# Fitting a helical minibinder to a putative acetyltransferase

The surface covered by this binder lies mainly along the N-terminal strand of a putative acetyltransferase from Actinomycetes. It mixes nonpolar side chains with arginines and is bordered by a neighbouring strand, loops and a helix. The binder, an 80-residue helical protein, meets it with its first two helices.

Target: MTIIRPVRPGDLPELLALIADHASYERAAPPPPGLGERLAPALFADPPKLRCLVADDAGTLAGYATWTRDFATWTGRPYTHLDCLYLAATHRGQGLGTRLLDAVRAATGDDDLQWQTPTWNTDAQRFYERQGARPAPKIRYTLPR

Starting binder: MSEEEKEKLKYQKAFIKYFKNFIKKSGMNDKEELMKQYDIDLEFFIPVNISSDVLFDIEEFKEEVYEEVEKVVDEFLEEN

Predicted structure:
């Protein structure tokens, strides 16, 4: 039985491997050097800068989700930004994605939950829409330093 | 055993296996700290992992898990 639980410091090596697999799945560049050294303080500070749940299959991580809390000017209310939601290929199609998303929703109270997925990732889009999420098209801009 | 009891045992075994792995990896060596973390972890586990429509008694579930986890913690501390 796979359980959903908060991330622990001892998870970091396996979490980093999942993050690398997630980046590959999304056709993104591999994680940069030093990612673990930057994530550890963000995840394990009190309070954390980045929140994280993991899916734990008998001591092996099968997935993870990360989020931050943000604030919306036009509503005057906080909301939750879901940054990552990922399952290992071996654990897809078994309802675990729904369980992980529901766990994030339970952990974030009354916040709206918002995220993005690449336009080419139609499998993720179908999954999210089955959960009741509504798409809204936007262009993401980055102004590099 | 009943389907209700089988379902309860499945959840109990999953949590206990998780907590055994946690003890080994945590570096914690104090019973009070470990049992405090047990309380925190179980409070998260129940609403997140256990279906809201289960038929077994949640208080009985907790009591049985507590007994086993306390034993596991005591044995770990005696060995280390």
């Amino acid at each position: 039985m796979t359980i959903i639980r908060p991330v622990r410091p001892g998870d970091l090596p396996e979490l980093l491997a999942l993050i690398a697999d997630h980046a590959s799945y999304e056709r993104a560049a591999p994680p940069p050097p030093g990612l673990g050294e930057r994530l550890a303080p963000a995840l394990f500070a009190d309070p954390p800068k980045l929140r994280c749940l993991v899916a734990d299959d008998a001591g092996t991580l099968a997935g993870y989700a990360t989020w931050t809390r943000d604030f919306a000017t036009w509503t005057g209310r906080p909301y939750t930004h879901l940054d990552c939601l990922y399952l290992a290929a071996t654990h897809r199609g078994q309802g675990l994605g729904t369980r992980l998303l529901d766990a994030v929703r339970a952990a974030t109270g009354d916040d709206d939950l918002q995220w993005q997925t690449p336009t080419w990732n139609t499998d993720a889009q179908r999954f999210y829409e089955r959960q009741g999420a509504r798409p809204a098209p936007k262009i993401r801009y980055t102004l590099p330093r | 055993m009943s389907e209700e009891e089988k379902e309860k045992l499945k959840y109990q075994k999953a949590f206990i296996k998780y907590f055994k792995n946690f003890i080994k990896k945590s570096g914690m060596n104090d019973k009070e700290e470990l049992m405090k973390q047990y309380d925190i972890d179980l409070e998260f586990f129940i609403p997140v992992n256990i279906s809201s429509d289960v038929l077994f008694d949640i208080e009985e579930f907790k009591e049985e898990v507590y007994e086993e986890v306390e034993k596991v913690v005591d044995e770990f501390l005696e060995e280390n």

All structures and binding changes here come from computer prediction, with nothing measured. Each design is made from the template, the best sequence up to that point, and compared with it.

## Ala14→Tyr

Ala14, in the binder's first helix, rests against the target's Met1. Tyrosine here is predicted to be severely damaging. It still touches Met1 and adds a hydrogen bond to that residue's backbone, while the binder's Lys17 loses the target's Ala58. The ring may be too bulky for so close an approach, and the mutation is dropped.

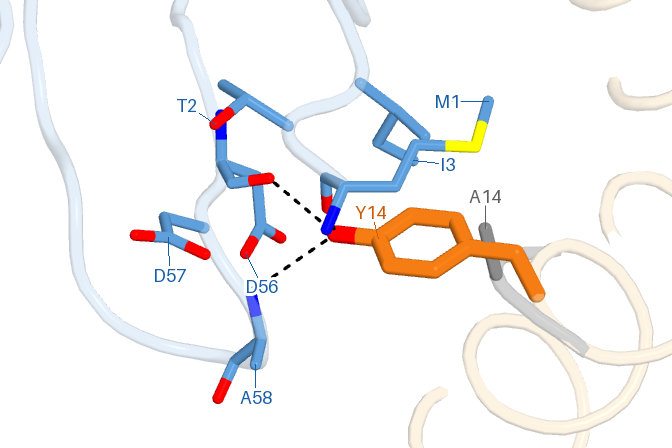
Ala14→Tyr near the target's Met1, Ile3 and Ala58, with the old side chain in gray, the new one in orange and target residues in blue. The close-ups each come from a single predicted structure, whose polar contacts are dashed; the text counts only contacts that most of the models share.

## Lys17→Arg + Gln37→Ala + Phe45→Tyr

Lys17 touches the target's Ala58, while in the second helix Gln37 grazes the target's Arg8 and Phe45 lies against its Ile3. The combination is predicted to be tolerated, leaving the template unchanged. Arg17 and Tyr45 keep the old partners, Ala37 has none, and the binder's Lys10 reaches the target's Met1. Preserving a long basic chain and an aromatic ring probably preserves the fit.

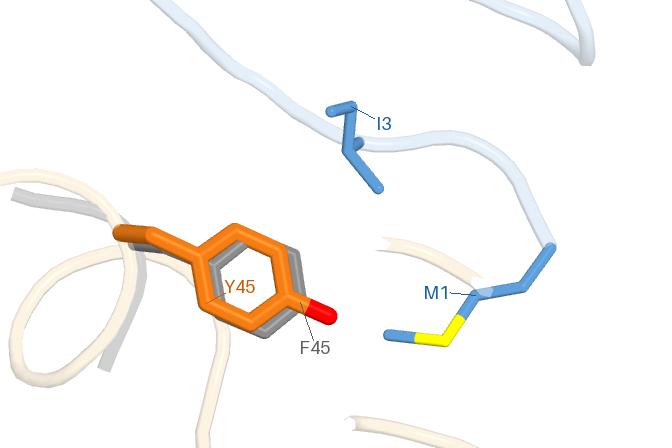
Phe45→Tyr beside the target's Met1 and Ile3.

## Ile40→Lys

Ile40, in the second helix, has no lasting contact with the target. The lysine variant comes out ahead in the prediction and becomes the template. Lys40 makes no steady contact either. The binder's Lys10 gains the target's Met1, but it did so in the previous design without benefit, so the contacts do not explain the improvement.

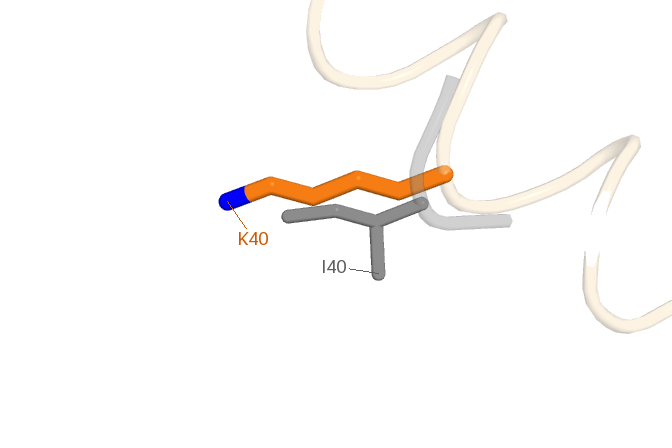
Ile40→Lys, with no target residue near enough to be drawn.

## Phe44→Lys

Phe44, in the second helix, sits against the target's Arg5, Pro6 and Leu53. Lysine scores far below the template, and the model no longer places the binder with confidence. A flexible, charged chain is probably a poor substitute for a flat, nonpolar ring on this patch, especially beside an arginine.

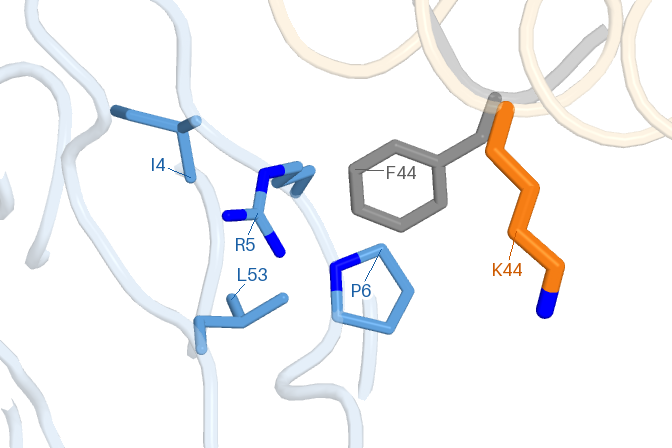
Phe44→Lys with the target's Arg5, Pro6 and Leu53.

## Asp41→Ile

Asp41, one helical turn from Phe44, forms a salt bridge with the target's Arg8. Its replacement is predicted to be highly damaging. Ile41 finds no steady partner, and the binder's Tyr18 and Phe22 also lose Arg8. The binder's Lys17 leaves the target's Ala58, though Val48 gains the target's Ala103. The aspartate seems to hold Arg8 where other binder residues can reach it.

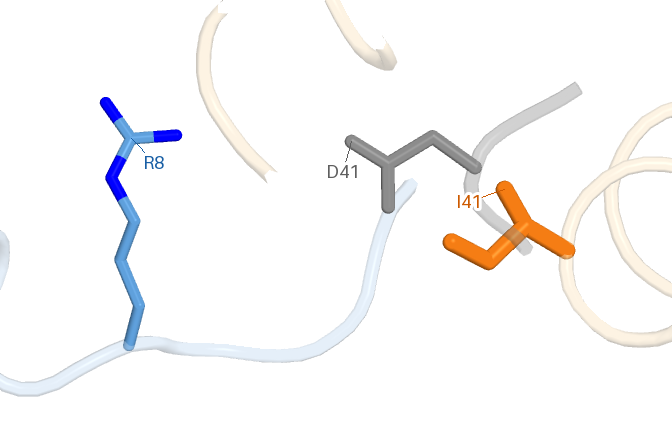
Asp41→Ile opposite the target's Arg8.

## Lys10→Phe + Tyr18→Asp + Phe22→Tyr

In the first helix, Lys10 touches the target's Met1, Tyr18 lies against its Ile3 and Arg5 and hydrogen-bonds to its Arg8, and Phe22 also meets Arg8. This design comes out level in the prediction and is not adopted. Phe10 and Tyr22 keep the old partners. Asp18 retains Ile3 and forms salt bridges with both arginines, but sits near the target's negative Asp56, and the binder's Lys17 loses the target's Ala58. Gains and costs may cancel.

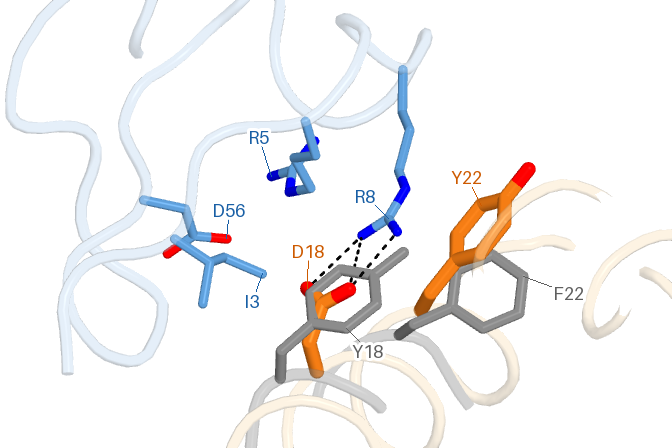
Tyr18→Asp + Phe22→Tyr among the target's Ile3, Arg5, Arg8 and Asp56.

## Glu7→Asp + Tyr18→Asp + Leu42→Ile

Glu7 and Leu42 have no steady target partners, whereas Tyr18 meets the target's Ile3, Arg5 and Arg8. The design is predicted to be advantageous, and all three mutations enter the template. Asp7 and Ile42 stay clear of the target. Asp18 again touches Ile3 and bridges both arginines near the target's Asp56, and the binder's Lys17 again loses the target's Ala58. Charge pairing is a plausible contributor, but the same aspartate brought no net gain in different company, so it cannot be credited alone.

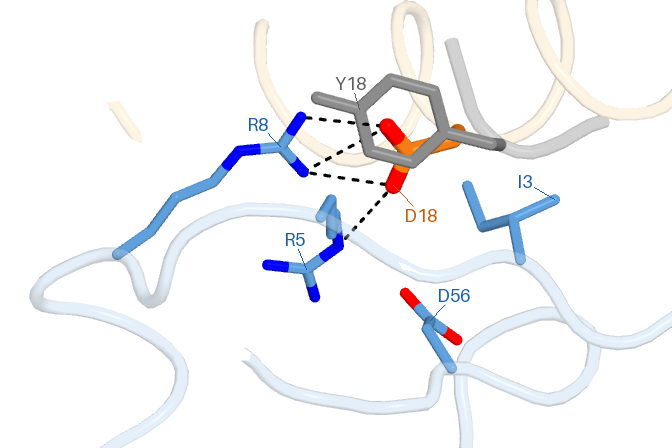
Tyr18→Asp with the target's Ile3, Arg5, Arg8 and Asp56.

## Lys10→Arg + Phe44→Leu + Asn49→Asp

Lys10 touches the target's Met1, and Phe44 covers its Arg5, Pro6 and Leu53. Asn49, in the second helix, lies against the target's Ile3 and hydrogen-bonds to its Arg99 and the backbone of its Ile4. The design falls far behind in the prediction, with no reliable placement of the binder. Leucine offers less surface than phenylalanine, and aspartate cannot donate a hydrogen bond as asparagine can. Either could matter, but the mutations are not separated here.

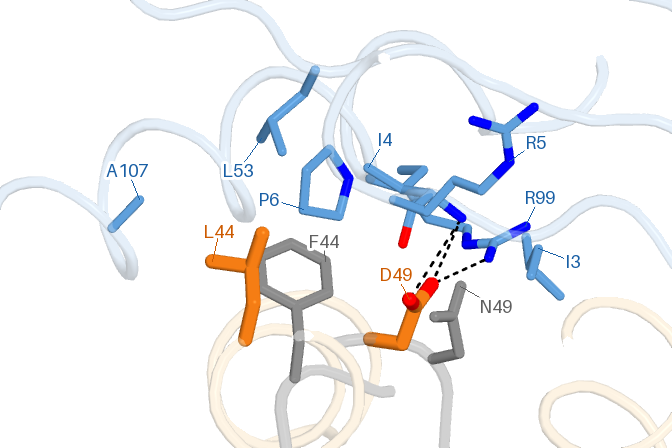
Phe44→Leu + Asn49→Asp near the target's Ile4, Arg5, Pro6, Leu53 and Arg99.

## Asn49→Gln

Asn49 links the target's Ile4 backbone to its Arg99 while touching its Ile3. Glutamine, just one methylene longer, scores far below the template. Gln49 lies against Ile3 and Ile4 and keeps the backbone hydrogen bond, but the bond to Arg99 disappears, and the binder's Phe45 loses Ile3. The site appears to require an amide at just the right reach.

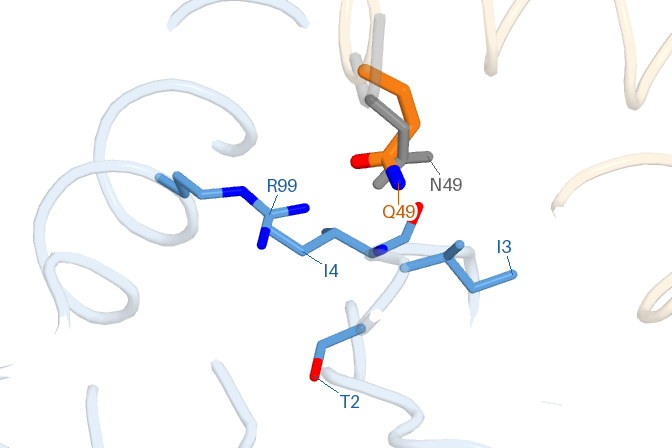
Asn49→Gln beside the target's Ile3, Ile4 and Arg99.

## Asn21→Arg

Asn21, in the first helix, makes no lasting contact with the target. Arginine comes out ahead in the prediction and joins the template. It reaches the target's loop residues Ala58 and Gly59, a region the binder had stopped touching. Its length probably extends the interface, and its positive charge may suit a loop that follows the target's Asp56, although no salt bridge is seen.

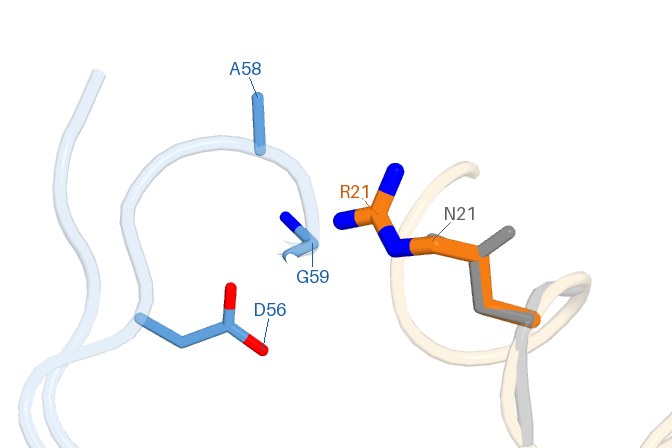
Asn21→Arg near the target's Asp56, Ala58 and Gly59.

## Phe44→Tyr

Phe44 rests on the target's Arg5, Pro6 and Leu53. Adding a hydroxyl to its ring is predicted to be damaging, though less so than lysine was. Tyr44 keeps the same partners, so contacts alone do not account for the loss. The hydroxyl may be hard to accommodate on a largely nonpolar patch, and phenylalanine stays.

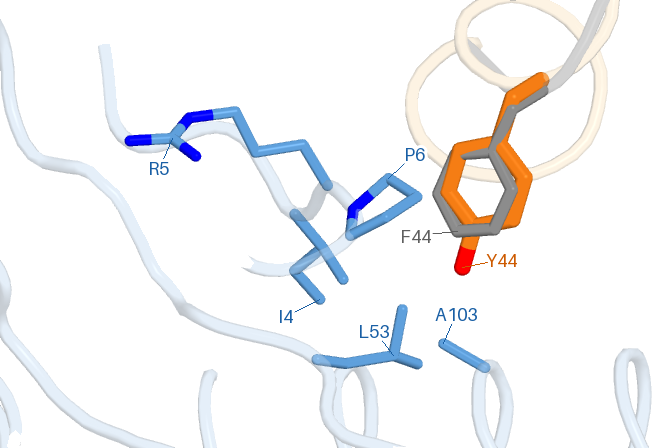
Phe44→Tyr against the target's Arg5, Pro6 and Leu53.

## Asp18→Glu + Arg21→Glu + Phe44→Tyr

Asp18 touches the target's Ile3 and bridges its Arg5 and Arg8, Arg21 reaches its Ala58 and Gly59, and Phe44 covers its Arg5, Pro6 and Leu53. The design scores far below the template. Glu18 keeps the salt bridges, still near the target's Asp56, and Tyr44 keeps its partners, but Glu21 loses the loop. Tyr44 alone cost less, so the glutamates probably add to the damage, perhaps through the lost loop contact and extra negative charge near Asp56.

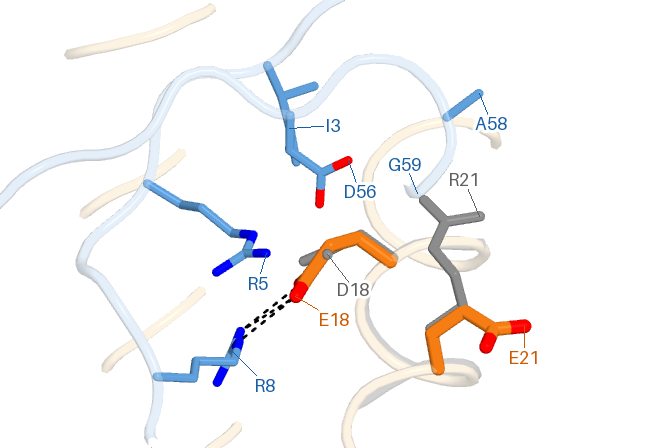
Asp18→Glu + Arg21→Glu with the target's Arg5, Arg8, Asp56, Ala58 and Gly59.

## Phe45→Ile

Phe45 lies against the target's Ile3. Isoleucine comes out behind in the prediction. It touches the target's Arg5 instead, while the binder's Phe15 gains the target's Met1 and Ile3, and Val48 gains the target's Ala103. These additions apparently do not make up for the ring, whose broad face may cover Ile3 better than a short, branched chain can.

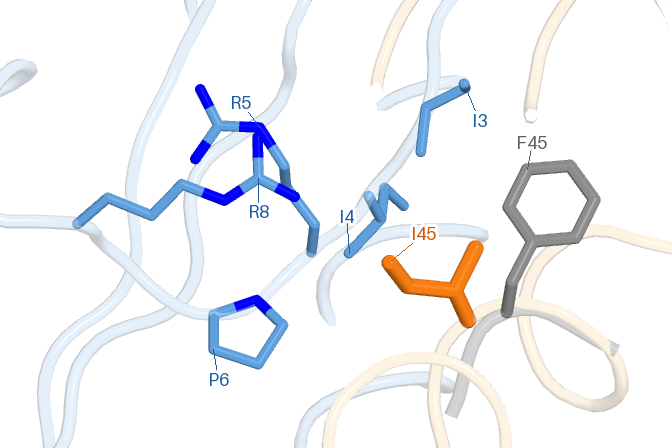
Phe45→Ile near the target's Ile3 and Arg5.

## Val48→Phe

Val48, in the second helix, touches the target's Ile4. Phenylalanine is predicted to be damaging. The ring reaches the target's Ile4, Pro6, Leu53, Ala103 and Ala107, and the binder's Asn49 now also lies against Ile4. A wider set of contacts therefore need not mean a better fit. Crowding is a possible cause, though the contacts do not show it.

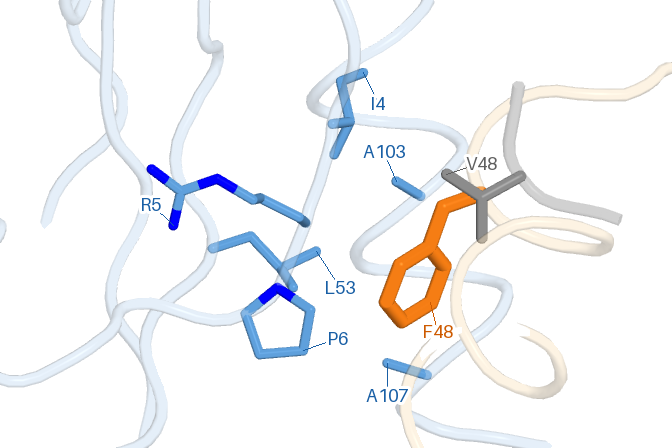
Val48→Phe among the target's Ile4, Pro6, Leu53, Ala103 and Ala107.

## Asp39→Arg + Phe45→Ile + Glu78→Ala

Asp39 in the second helix and Glu78 in the third have no steady target partners, while Phe45 meets the target's Ile3. The design scores below the template. Arg39 and Ala78 remain out of contact, and Ile45 touches the target's Ile3 and Arg5. Elsewhere in the binder, Phe15 gains Ile3, Asp18 loses it, and Phe44 gains the target's Ile4. The result resembles that of Phe45→Ile alone, making the lost ring the likeliest cause.

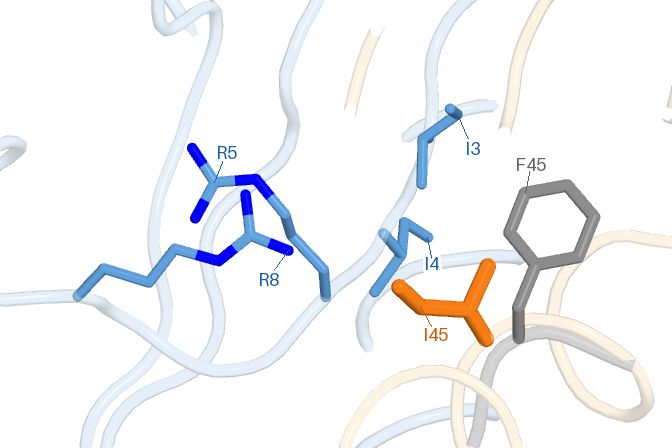
Phe45→Ile with the target's Ile3, Ile4 and Arg5.

## Phe22→Tyr

Phe22 lies against the target's Arg8. Tyrosine is predicted to be tolerated, with no gain to justify changing the template. Tyr22 keeps that contact, suggesting that either aromatic face suits the arginine and that the hydroxyl has room here.

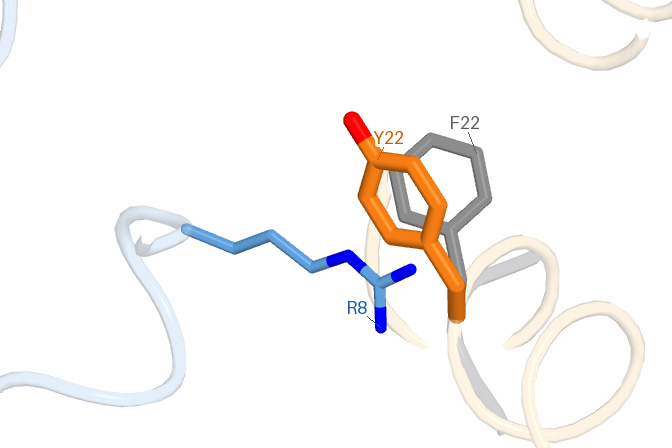
Phe22→Tyr beside the target's Arg8.

## Phe22→Tyr + Met28→Lys + Phe61→Leu

Phe22 meets the target's Arg8, whereas Met28 in a binder loop and Phe61 in the third helix make no steady target contact. The design scores about level with the template, which is retained. Tyr22 again keeps Arg8, and Lys28 and Leu61 stay off the interface, which probably explains their lack of effect.

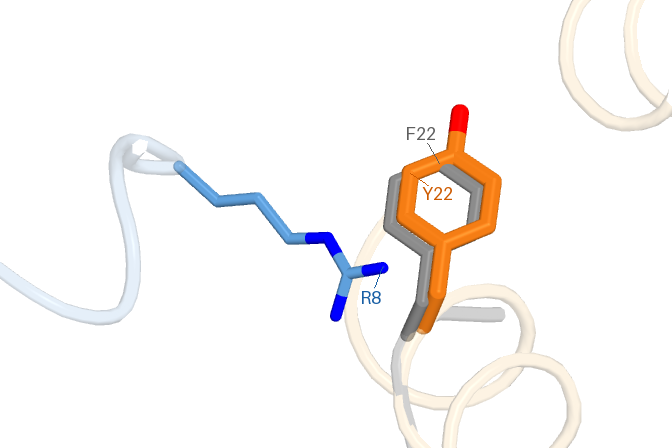
Phe22→Tyr and the target's Arg8.

## Asn49→Tyr

Asn49 touches the target's Ile3 and hydrogen-bonds to its Ile4 backbone and Arg99. Tyrosine is predicted to be severely damaging, and the binder's position becomes uncertain. A large ring is unlikely to reproduce the bonding of a short amide, in keeping with the poor result for glutamine.

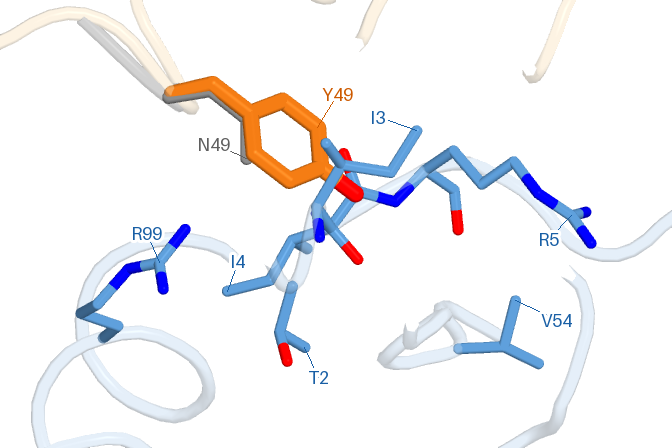
Asn49→Tyr, laid onto the earlier design's pose, near the target's Ile3, Ile4 and Arg99.

## Tyr11→Asn + Asp41→Gly + Phe45→Gln

Tyr11, in the first helix, touches the target's Met1, Asp41 pairs with its Arg8, and Phe45 lies against its Ile3. The design comes out far behind in the prediction, with no dependable docking arrangement. It removes both aromatic rings and a salt bridge, and glycine may also weaken the helix. Earlier losses at binder positions 41 and 45 make both suspect, but the blame cannot be apportioned.

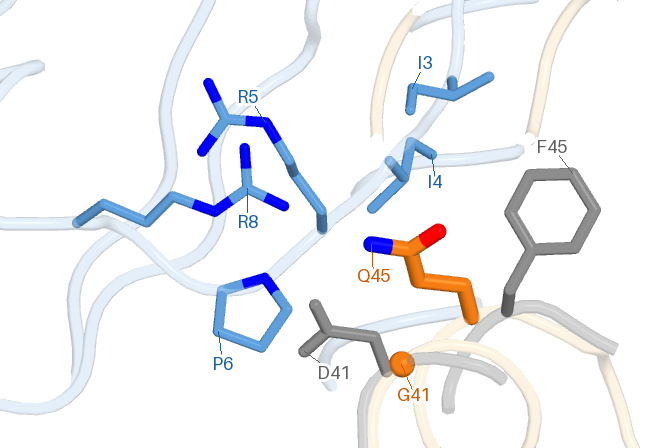
Asp41→Gly + Phe45→Gln, laid onto the earlier design's pose, near the target's Ile3, Arg5 and Arg8.

## The resulting binder

The best design carries Glu7→Asp + Tyr18→Asp + Asn21→Arg + Ile40→Lys + Leu42→Ile. It scores far above the starting binder, and its interface is predicted with confidence.

Final binder: MSEEEKDKLKYQKAFIKDFKRFIKKSGMNDKEELMKQYDKDIEFFIPVNISSDVLFDIEEFKEEVYEEVEKVVDEFLEEN

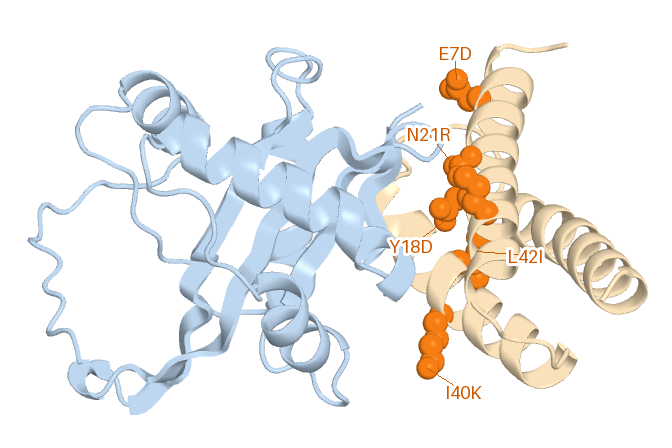
The final complex, with the target in pale blue, the binder in pale orange and side chains that differ from the start as orange spheres.

## What this target wants from a binder

The predictions favor a closely fitted second helix. It needs phenylalanine at binder position 44 against the target's Arg5, Pro6 and Leu53, an aromatic ring at 45 over Ile3, and a compact nonpolar residue at 48 beside Ile4. Asparagine at 49 is favored for bonding to both the target's Ile4 backbone and its Arg99, and aspartate at 41 for pairing with its Arg8.

On the first helix, the predictions favor a small residue at 14, next to the target's Met1, which the binder's Lys10 and Tyr11 also touch. Arginine at 21 reaches the target's Ala58 and Gly59, and either phenylalanine or tyrosine at 22 suits its Arg8. Aspartate at 18 complements the target's Arg5 and Arg8, although its benefit is never isolated. Lys40 is favored too, for reasons the contacts leave open.

The changes predicted to be harmful are extra bulk at binder positions 14 and 48, polar groups at 44, loss of the acid at 41 or the ring at 45, and a longer side chain at 49. Across this surface, the predictions reward side chains of suitable size and charge more consistently than they reward added contacts.